# Fitting an antibody to the helices of a centrosomal protein

How does an antibody grip a helical surface where acidic side chains lie among greasy ones? Covering hydrocarbon releases water favorably, but burying a carboxylate is costly unless it finds a partner. Our target, a centrosomal protein, presents both kinds of chemistry side by side.

Target sequence: MADKTIDEMSDIETKVITLMELGELDDAVTDYIGLLQDAIIQYQGKLYSKNSEIMRLKSTLEKQKPVD

Starting antibody Fv: VH: EVQLVESGGGLVQPGRSLTLSCGASGFKFRAYIMHWVRQAPGKGLEWVSGIGTAGSPLGYADSVKGRFIISRDNAKNSLYLHMRSLTAEDTALYYCAKDRPQLSGPPGGIEYWGQGTLVTVSS VL: QSVLTQPPSVSAAPGQKVAISCSGSTSNIGDAGASWYQQFPGTAPKLLLYDNNKRASGIPDRFSGSKSGTSATLGITGLQTGDEAVYFCSTWDLLNQVILFGGGTKLTVL

Backbone model:
């Protein structure tokens, strides 16, 4: 179910990339796509940093647990 | 055809500043992430910085943070690297480079490279 | 800091095959994947592969790539003397937001 949405996005992304490479998108669309791309890169970095922090905290908490 | 032409390299003394330029043609420059990558003589590749399509830097290598500024002018199809406080460690051939198109993937996959402009920092 | 580790050199005879490894971490090759570049002396690098195994335009299928865990591998079959070059792996570091290059592997075809 979620994999179908990902597959549809991949097909659309390929078509959009083709239009970008042909120079067939107008400047407003190109700029909007660029802003979304910048946001995706930033959020992926932030998400990765937060996940790394969570894993570090979980490991610290587990070491503090007494056995029995 | 895609062309990337770097300029502004040369011999400079340590502590000085230099601005590199890259003129782009043959593609819609404003639509692509761009990079500066350098290579010291006889050495490997070092990414210096990259810049998003709207002009936001992606980041900087630790070795240049606080000293170098990447910028672009989409109206002029131009990429720039402003370098301050140069040292001998900055001596390298500096490549202007075009990333492959992507929308949701990570940056990287640099598909076009210029010929490079040589920066030599020496007393 | 993050480092991509490649062997400094590999060699094989014409017609043979070779594999070049690149070792990274979860935050780079593991989750962002790898790209590979070929560089001949005195020329700019040339993109061979991106997204682990996708060939750039014009790259023959005797160049292949894979990723296993935090390591990437470039495979070259049917070696030709014209394949003598330095090969670099590269990745995006999701944590530090930088592009990393490996130190390069010199391929000798004897």
């Amino acid at each position: 179910m979620a994999d179908k949405t990902i597959d549809e996005m991949s097909d659309i992304e390929t078509k959009v990339i083709t239009l970008m490479e042909l120079g067939e998108l107008d400047d407003a669309v190109t700029d909007y796509i660029g802003l979304l791309q910048d946001a995706i890169i930033q959020y992926q970095g932030k998400l990765y940093s937060k996940n790394s922090e969570i894993m570090r905290l979980k490991s610290t908490l587990e070491k503090q647990k007494p056995v029995d | 055809e895609v062309q990337l032409v770097e300029s502004g390299g040369g011999l400079v003394q340590p502590g000085r500043s230099l601005t590199l330029s890259c003129g782009a043609s043959g593609f819609k420059f404003r639509a692509y992430i761009m990079h500066w990558v350098r290579q010291a003589p006889g050495k490997g590749l070092e990414w210096v910085s990259g810049i998003g399509t709207a002009g936001s830097p992606l980041g900087y290598a630790d070795s240049v943070k606080g000293r170098f500024i990447i910028s672009r002018d989409n109206a002029k199809n131009s990429l720039y690297l402003h370098m301050r406080s140069l040292t001998a460690e900055d001596t390298a051939l500096y490549y202007c480079a075009k990333d492959r198109p992507q929308l949701s993937g990570p940056p990287g996959g640099i598909e076009y490279w210029g010929q490079g402009t040589l920066v030599t920092v020496s007393s | 800091q993050s480092v991509l580790t490649q062997p400094p050199s590999v060699s094989a005879a014409p017609g043979q095959k070779v594999a070049i490894s690149c070792s990274g971490s979860t935050s780079n090759i593991g989750d962002a994947g790898a790209s590979w570049y070929q560089q001949f002396p005195g020329t700019a690098p040339k993109l061979l592969l991106y997204d682990n195994n996708k060939r750039a335009s014009g790259i023959p299928d005797r160049f292949s790539g894979s990723k296993s865990g935090t390591s990437a591998t470039l495979g070259i079959t049917g070696l030709q003397t014209g394949d003598e070059a330095v090969y670099f792996c590269s990745t995006w570091d999701l944590l530090n937001q930088v592009i990393l290059f490996g130190g390069g592997t010199k391929l000798t075809v004897l």

Every structure and outcome here is computed rather than measured, with binding judged from models of the complex. Numbering is sequential along each chain. Antibody residues are marked VH or VL, and unmarked residues belong to the target. Each step makes substitutions in the parent, the best design so far.

## The CDR loops along the helices

Step 1. VH Arg30 forms salt bridges with target Asp27 and Asp31, while VL Leu95 rests against target Tyr48 and Ser49. What follows from VH Arg30Tyr/VL Leu95Phe?

Prediction: The variant scores below the parent. VL Phe95 adds contact with Ser52, and VH Tyr30 hydrogen-bonds to the Met20 backbone, but the arginine's salt bridges vanish, as does the one from VH Lys28 to Asp27. Leaving this acidic patch without partners probably outweighs the gains.

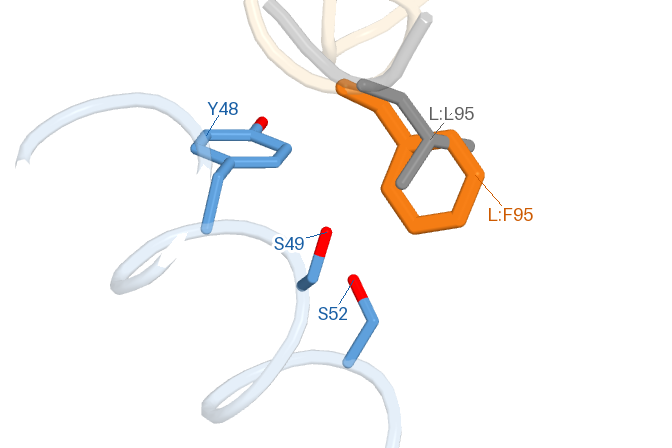
VL Leu95Phe, with the old side chain gray, the new one orange, and target Tyr48, Ser49 and Ser52 blue. Throughout, dashed lines are the polar contacts of just the one model drawn; the discussion ignores those that don't recur across predictions.

Step 2. VH Ala54 grazes target Leu35 and Asp38, and VH Pro101 lies against Ile17 and Glu21. How do charges fare here, in VH Ala54Asp/Pro101Lys?

Prediction: Predicted affinity falls sharply. The complex cannot be modelled with confidence, so contacts offer no explanation. Repulsion from nearby acids and loss of the proline's rigidity are both plausible.

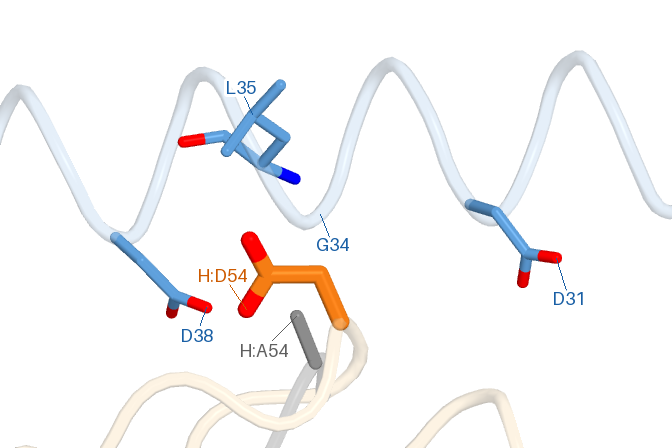
VH Ala54Asp beside target Asp31, Gly34, Leu35 and Asp38.

Step 3. VH Thr53 sits against target Gly34. What does VH Thr53Lys do?

Prediction: It scores about level, and the parent stays. The lysine hydrogen-bonds to Gln37 and, through its backbone, to Asp38. Meanwhile VH Ser104 loses its bond to Glu13 and VH Pro107 leaves Ile41, so gains and losses may cancel.

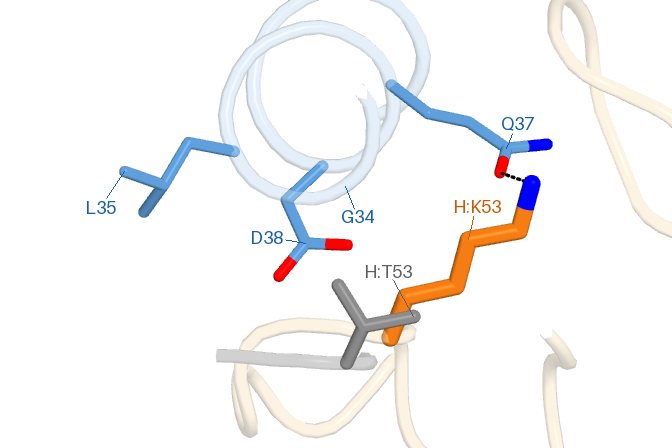
VH Thr53Lys with target Gly34, Gln37 and Asp38.

Step 4. VH Lys28 pairs with target Asp27 and hydrogen-bonds to Thr30 and the Leu25 backbone. Does VH Lys28Arg change the picture?

Prediction: Predicted affinity holds steady, and lysine stays. Arginine makes the same bonds while leaning on Thr30, suggesting that either positive side chain serves.

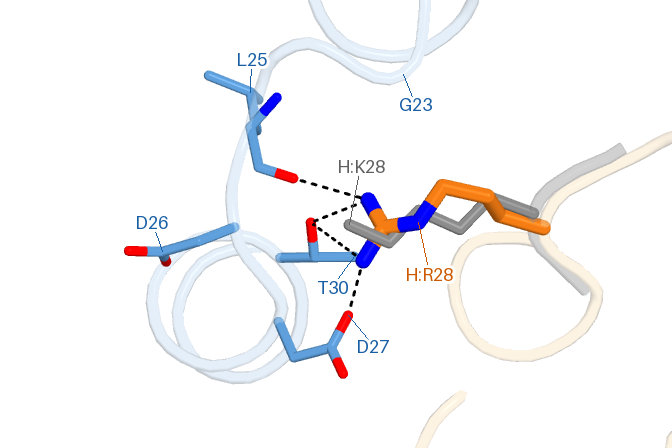
VH Lys28Arg near target Leu25, Asp27 and Thr30.

## CDR-H3 and its neighboring loops

Step 5. VH Leu103 covers target Glu13, Val16 and Ile17, with a backbone hydrogen bond to Glu13. VL Leu95 touches Tyr48 and Ser49. What happens with the aromatic pair VH Leu103Tyr/VL Leu95Trp?

Prediction: The pair roughly ties with the parent and is not kept. The tyrosine trades Val16 for Ile33, and the tryptophan trades Ser49 for Ser52. The larger rings seem to relocate contact without improving it.

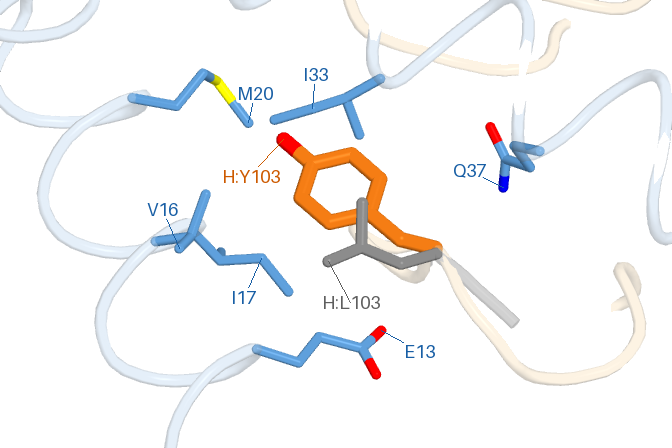
VH Leu103Tyr among target Glu13, Val16, Ile17 and Ile33.

Step 6. VH Leu103 still covers that patch, and VL Leu94 touches target Tyr48. What about VH Leu103Val/VL Leu94Phe?

Prediction: Predicted affinity rises, and this becomes the parent. The valine keeps contact with Glu13 and Ile17, while the phenylalanine spans Gln44 and Tyr48. Elsewhere, VH Tyr32 bonds to the Met20 backbone, VL Gln97 meets Gly45, and VH Glu111 no longer sits near the like-charged Glu21. The ring may cover its helix more fully, though neither substitution is tested alone.

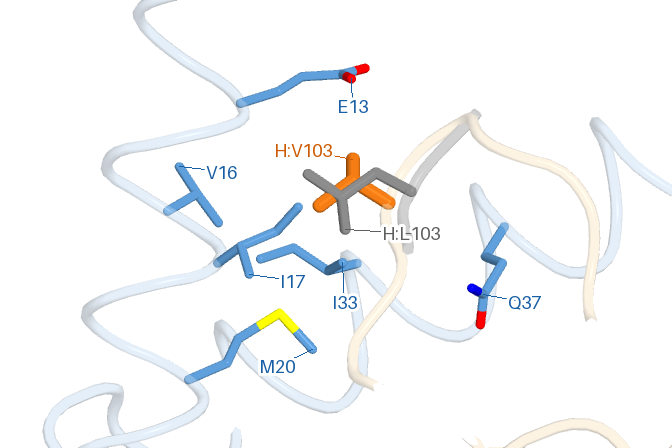
VH Leu103Val facing target Glu13, Val16, Ile17 and Met20.

Step 7. VH Tyr32 now hydrogen-bonds to the backbone of target Met20, and VH Ser104 to Glu13. What is the effect of VH Tyr32Phe/Ser104Gly?

Prediction: The variant comes out behind in the prediction. Both bonds disappear with the hydroxyls, and VH Ile33 slips from Gln37. Glycine may also loosen the loop, but the two effects cannot be separated.

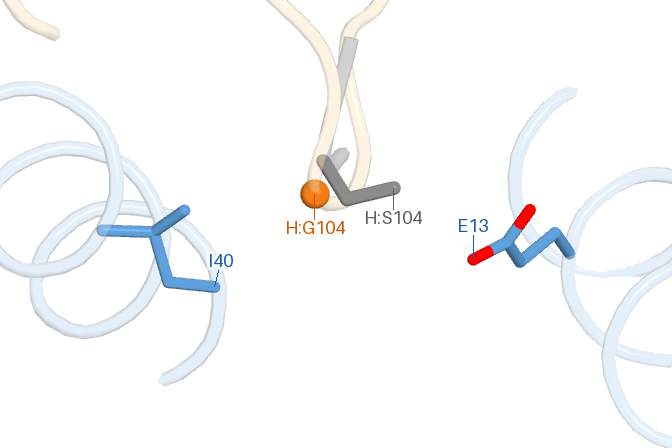
VH Ser104Gly with target Glu13 and Ile40.

## The middle of the site, around target Gln37

Step 8. In the current parent, VH Thr53 only skims target Gly34, Gln37 and Asp38. What does VH Thr53Lys do in this setting?

Prediction: It scores above the parent and is carried forward. The lysine lies across Gly34 and hydrogen-bonds to Gln37. VH Ser56 gains a bond to Asp38 and VH Val103 reaches Met20, although VH Tyr32 and VH Gln102 lose hydrogen bonds. Glycine leaves room on a helix that a long side chain can plausibly fill. The same substitution was neutral in step 3, so its value appears to depend on the surrounding design.

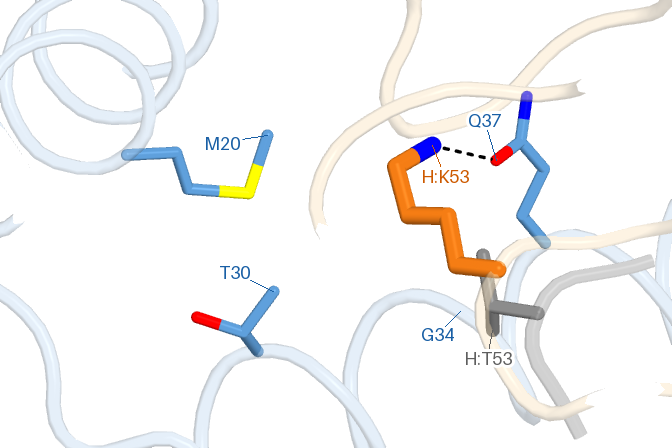
VH Thr53Lys near target Thr30, Gly34 and Gln37.

Step 9. VH Ala54 now touches target Leu35, while VH Gln102 hardly reaches Gln37. How does VH Ala54Ile/Gln102Thr compare?

Prediction: It comes out ahead in the prediction and becomes the parent. The isoleucine contacts target Asp31 as well as Leu35, and the threonine hydrogen-bonds to Gln37. Fuller packing, a better-placed polar group, or both could be responsible.

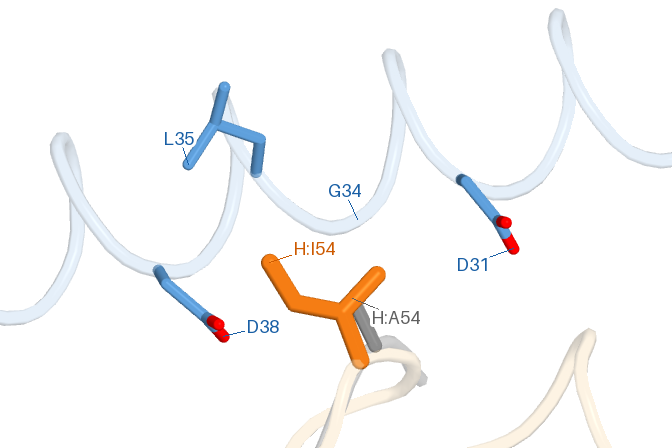
VH Ala54Ile beside target Asp31, Gly34, Leu35 and Asp38.

Step 10. VH Ile33 brushes target Gln37, and VH Pro106 brushes Ile41 and Gln44. What comes of VH Ile33Gln/Pro106Gln?

Prediction: Predicted affinity falls. Neither glutamine makes much contact, VH Val103 withdraws from target Met20 and Ile33, and VH Thr102 bonds to Gln37 through its backbone instead of its side chain. The replaced residues may help shape the binding surface despite touching little themselves.

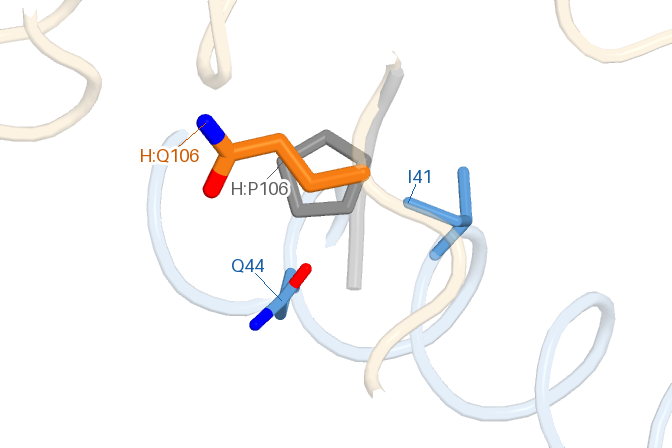
VH Pro106Gln near target Ile41 and Gln44.

Step 11. Target Gln37 hydrogen-bonds with the side chain of VH Thr102 and the backbone of VH Gly105. Where does VH Thr102Tyr/Gly105Arg land?

Prediction: It scores far below the parent. The tyrosine rests on Gln37 and bonds to it through the backbone, but the arginine loses the glycine's bond and scarcely reaches Glu13. VH Val103 also leaves Ile17. The loop probably cannot hold its shape with this added bulk.

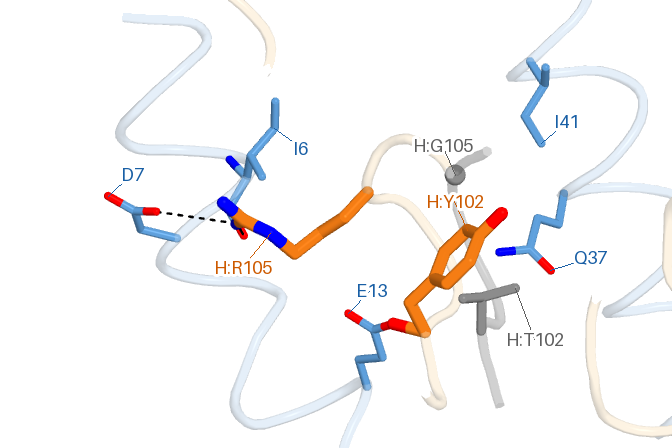
VH Thr102Tyr/Gly105Arg with target Glu13, Gln37 and Ile41.

## The acidic residues and their surroundings

Step 12. VH Arg30 still forms salt bridges with target Asp27 and Asp31. What happens with VH Arg30His?

Prediction: Predicted affinity is essentially unchanged, and arginine stays. Histidine hydrogen-bonds to both aspartates and touches Thr30. Unlike the tyrosine of step 1, it keeps the acids partnered, which may matter more than a full charge.

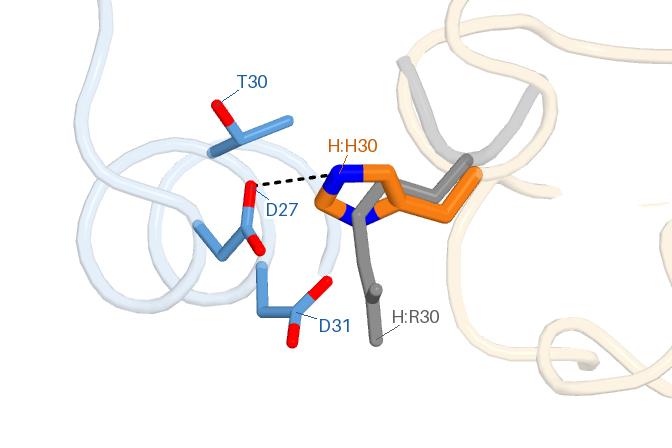
VH Arg30His facing target Asp27, Thr30 and Asp31.

Step 13. VH Val103 nestles among target Glu13, Ile17, Met20 and Ile33, and VH Ser104 bonds to Glu13. How does VH Val103Leu/Ser104Tyr fare?

Prediction: It scores alongside the parent, which is retained. The leucine exchanges target Ile33 for Val16, and the tyrosine preserves the bond to Glu13 while resting against it. These positions seem to accept extra size without profiting from it.

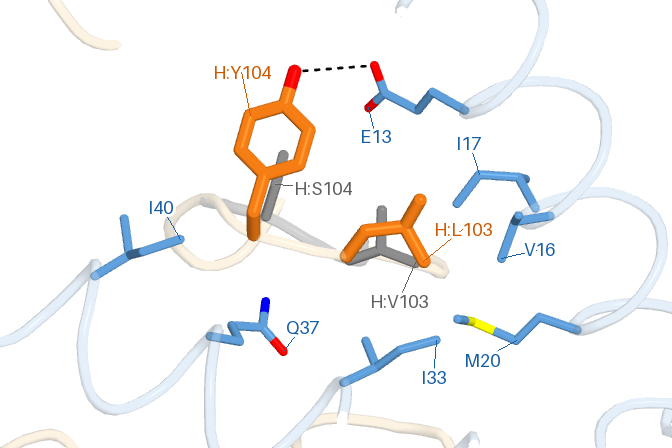
VH Val103Leu/Ser104Tyr among target Glu13, Val16, Ile17, Met20 and Ile33.

Step 14. VH Ser56 hydrogen-bonds to target Asp38, as VH Ser104 does to Glu13. What do you expect from VH Ser56Ala/Ser104Asp?

Prediction: The result is about even, and the parent stays. Both bonds go, and the aspartate puts a negative charge near Glu13, so the contacts do not explain the tie. Perhaps water readily replaces these bonds. That would point to glycine's flexibility or the tyrosine's lost bond as the cost in step 7.

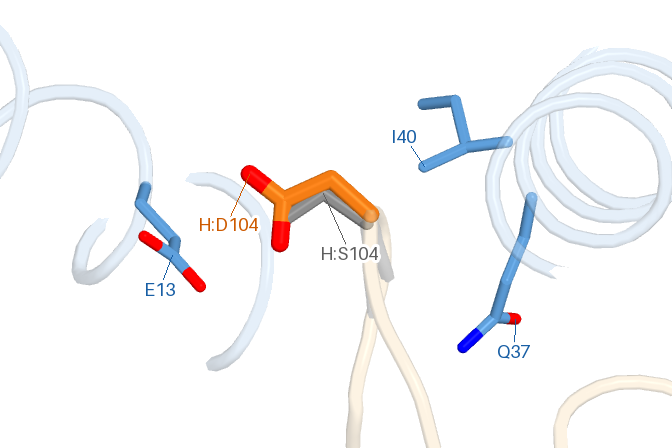
VH Ser104Asp near target Glu13, Gln37 and Ile40.

Step 15. The backbone of VH Gly105 bonds to target Gln37, while VL Asp31 touches and hydrogen-bonds to target Tyr48. What does VH Gly105Ser/VL Asp31Ile bring?

Prediction: Predicted affinity falls steeply. The serine loses the backbone bond, the isoleucine touches Tyr48 without bonding, and VH Val103 lifts off Ile17 and Met20. Together with step 11, this suggests that the loop needs its glycine, although the lost VL bond may contribute.

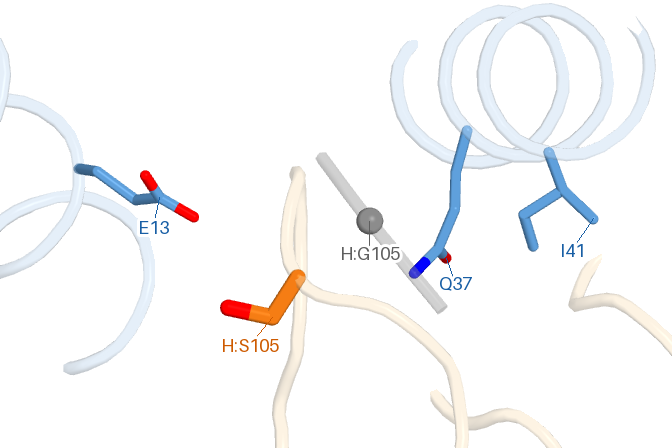
VH Gly105Ser with target Glu13, Gln37 and Ile41.

## CDR-H1 and CDR-H2

Step 16. VH Tyr32 now only grazes target Met20 and Glu21, and VH Ser56 bonds to Asp38. Does VH Tyr32Phe/Ser56Thr shift the balance?

Prediction: Predicted affinity hardly moves, and neither substitution is kept. The threonine preserves the Asp38 bond, and the phenylalanine just skims Met20. The tyrosine's hydroxyl has no target partner in this parent, so removing it probably costs little.

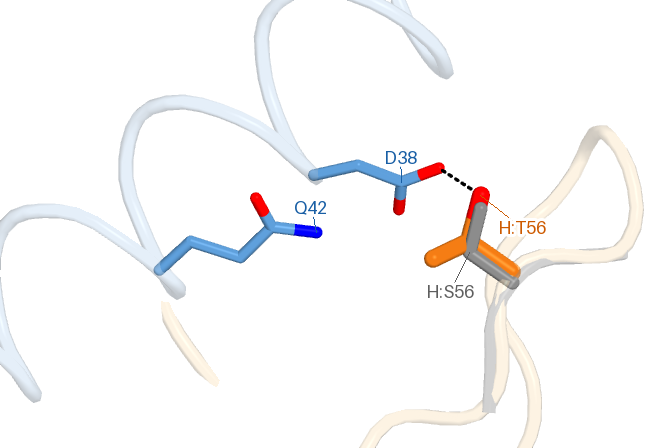
VH Ser56Thr beside target Asp38 and Gln42.

Step 17. VH Ala31 sits against target Met20, and VH Pro106 lightly touches Ile41 and Gln44. What results from VH Ala31Met/Pro106Gln?

Prediction: The variant comes out far behind in the prediction. The methionine adds contact with Thr30, while the glutamine only brushes Ile41. VH Lys28 loses its bond to the Leu25 backbone, VH Ile54 leaves target Asp31, and Asp38 bonds to the CDR-H2 backbone instead of VH Ser56. Methionine may wedge the loops out of place, but the proline substitution, shared with step 10, is also suspect.

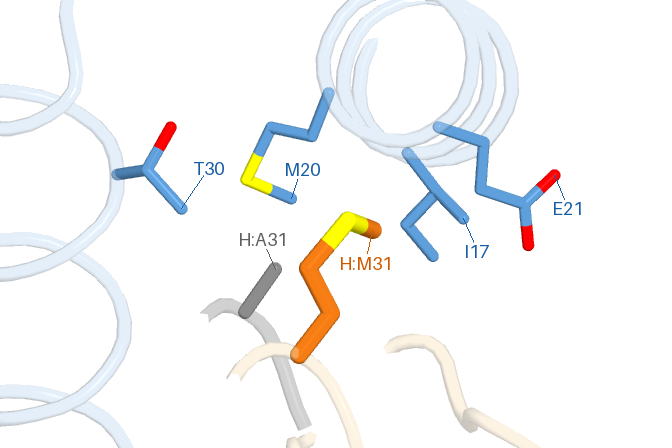
VH Ala31Met among target Ile17, Met20, Glu21 and Thr30.

Step 18. VH Ile54 lies against target Asp31 and Leu35. What about its isomer, in VH Ile54Leu?

Prediction: The two score about the same, and isoleucine stays. Leucine adds contact with Gly34, while VH Ser56 loses its bond to Asp38. Either branched hydrocarbon appears to suit this spot.

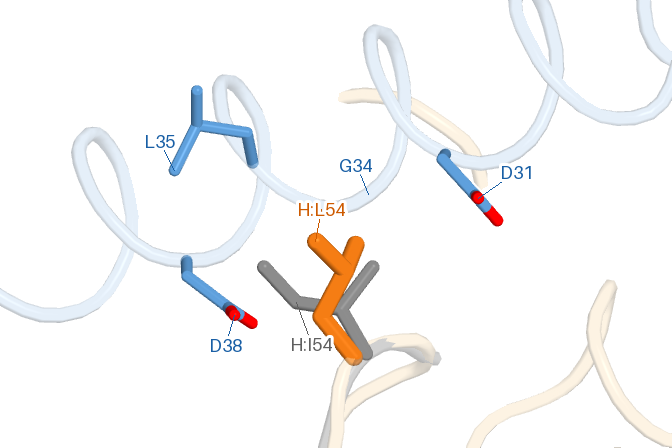
VH Ile54Leu beside target Asp31, Gly34, Leu35 and Asp38.

## The whole interface

The best design is the one from step 9, which scores far above the start and has a confidently predicted interface. It carries VH Thr53Lys/Ala54Ile/Gln102Thr/Leu103Val and VL Leu94Phe.

Final sequence: VH: EVQLVESGGGLVQPGRSLTLSCGASGFKFRAYIMHWVRQAPGKGLEWVSGIGKIGSPLGYADSVKGRFIISRDNAKNSLYLHMRSLTAEDTALYYCAKDRPTVSGPPGGIEYWGQGTLVTVSS VL: QSVLTQPPSVSAAPGQKVAISCSGSTSNIGDAGASWYQQFPGTAPKLLLYDNNKRASGIPDRFSGSKSGTSATLGITGLQTGDEAVYFCSTWDFLNQVILFGGGTKLTVL

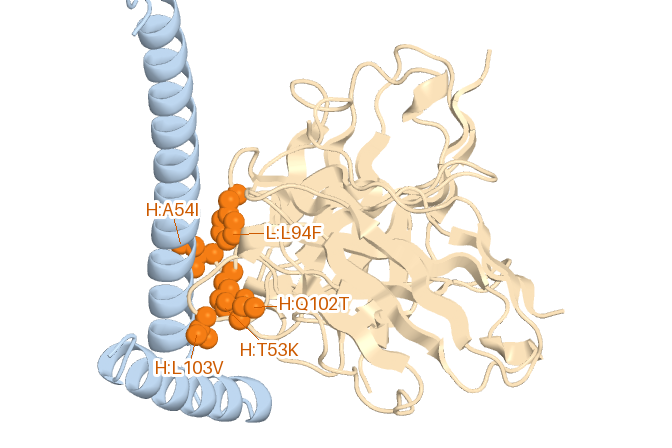
The final complex, with the target pale blue, the antibody pale orange, and side chains that differ from the start as orange spheres.

What does this target want from a binder? At its center, the predictions favor hydrogen bonds to Gln37 from VH Lys53, VH Thr102 and the backbone of VH Gly105. Branched hydrophobic side chains flank these bonds, with VH 54 on Leu35 and VH 103 on Ile17 and Met20. Of the retained substitutions, only the lysine shows its benefit in isolation, and only in one of two parents.

Toward one end, target Asp27 and Asp31 favor positive or hydrogen-bonding partners: lysine or arginine at VH 28, and arginine or histidine at VH 30. Toward the other, the favored design meets Tyr48 with an aromatic ring at VL 94, leucine at VL 95 and a hydrogen bond from VL Asp31. VH 56 and VH 104 tolerate several side chains.

The predictions discourage replacing VH Gly105 or VH Pro106, putting charges at VH 54 and VH 101 together, and using tyrosine at VH 30, methionine at VH 31 or glycine at VH 104. Each warning comes from paired substitutions, so individual blame is uncertain. Together they suggest preserving the residues that shape the loops, even those that make little contact with the target.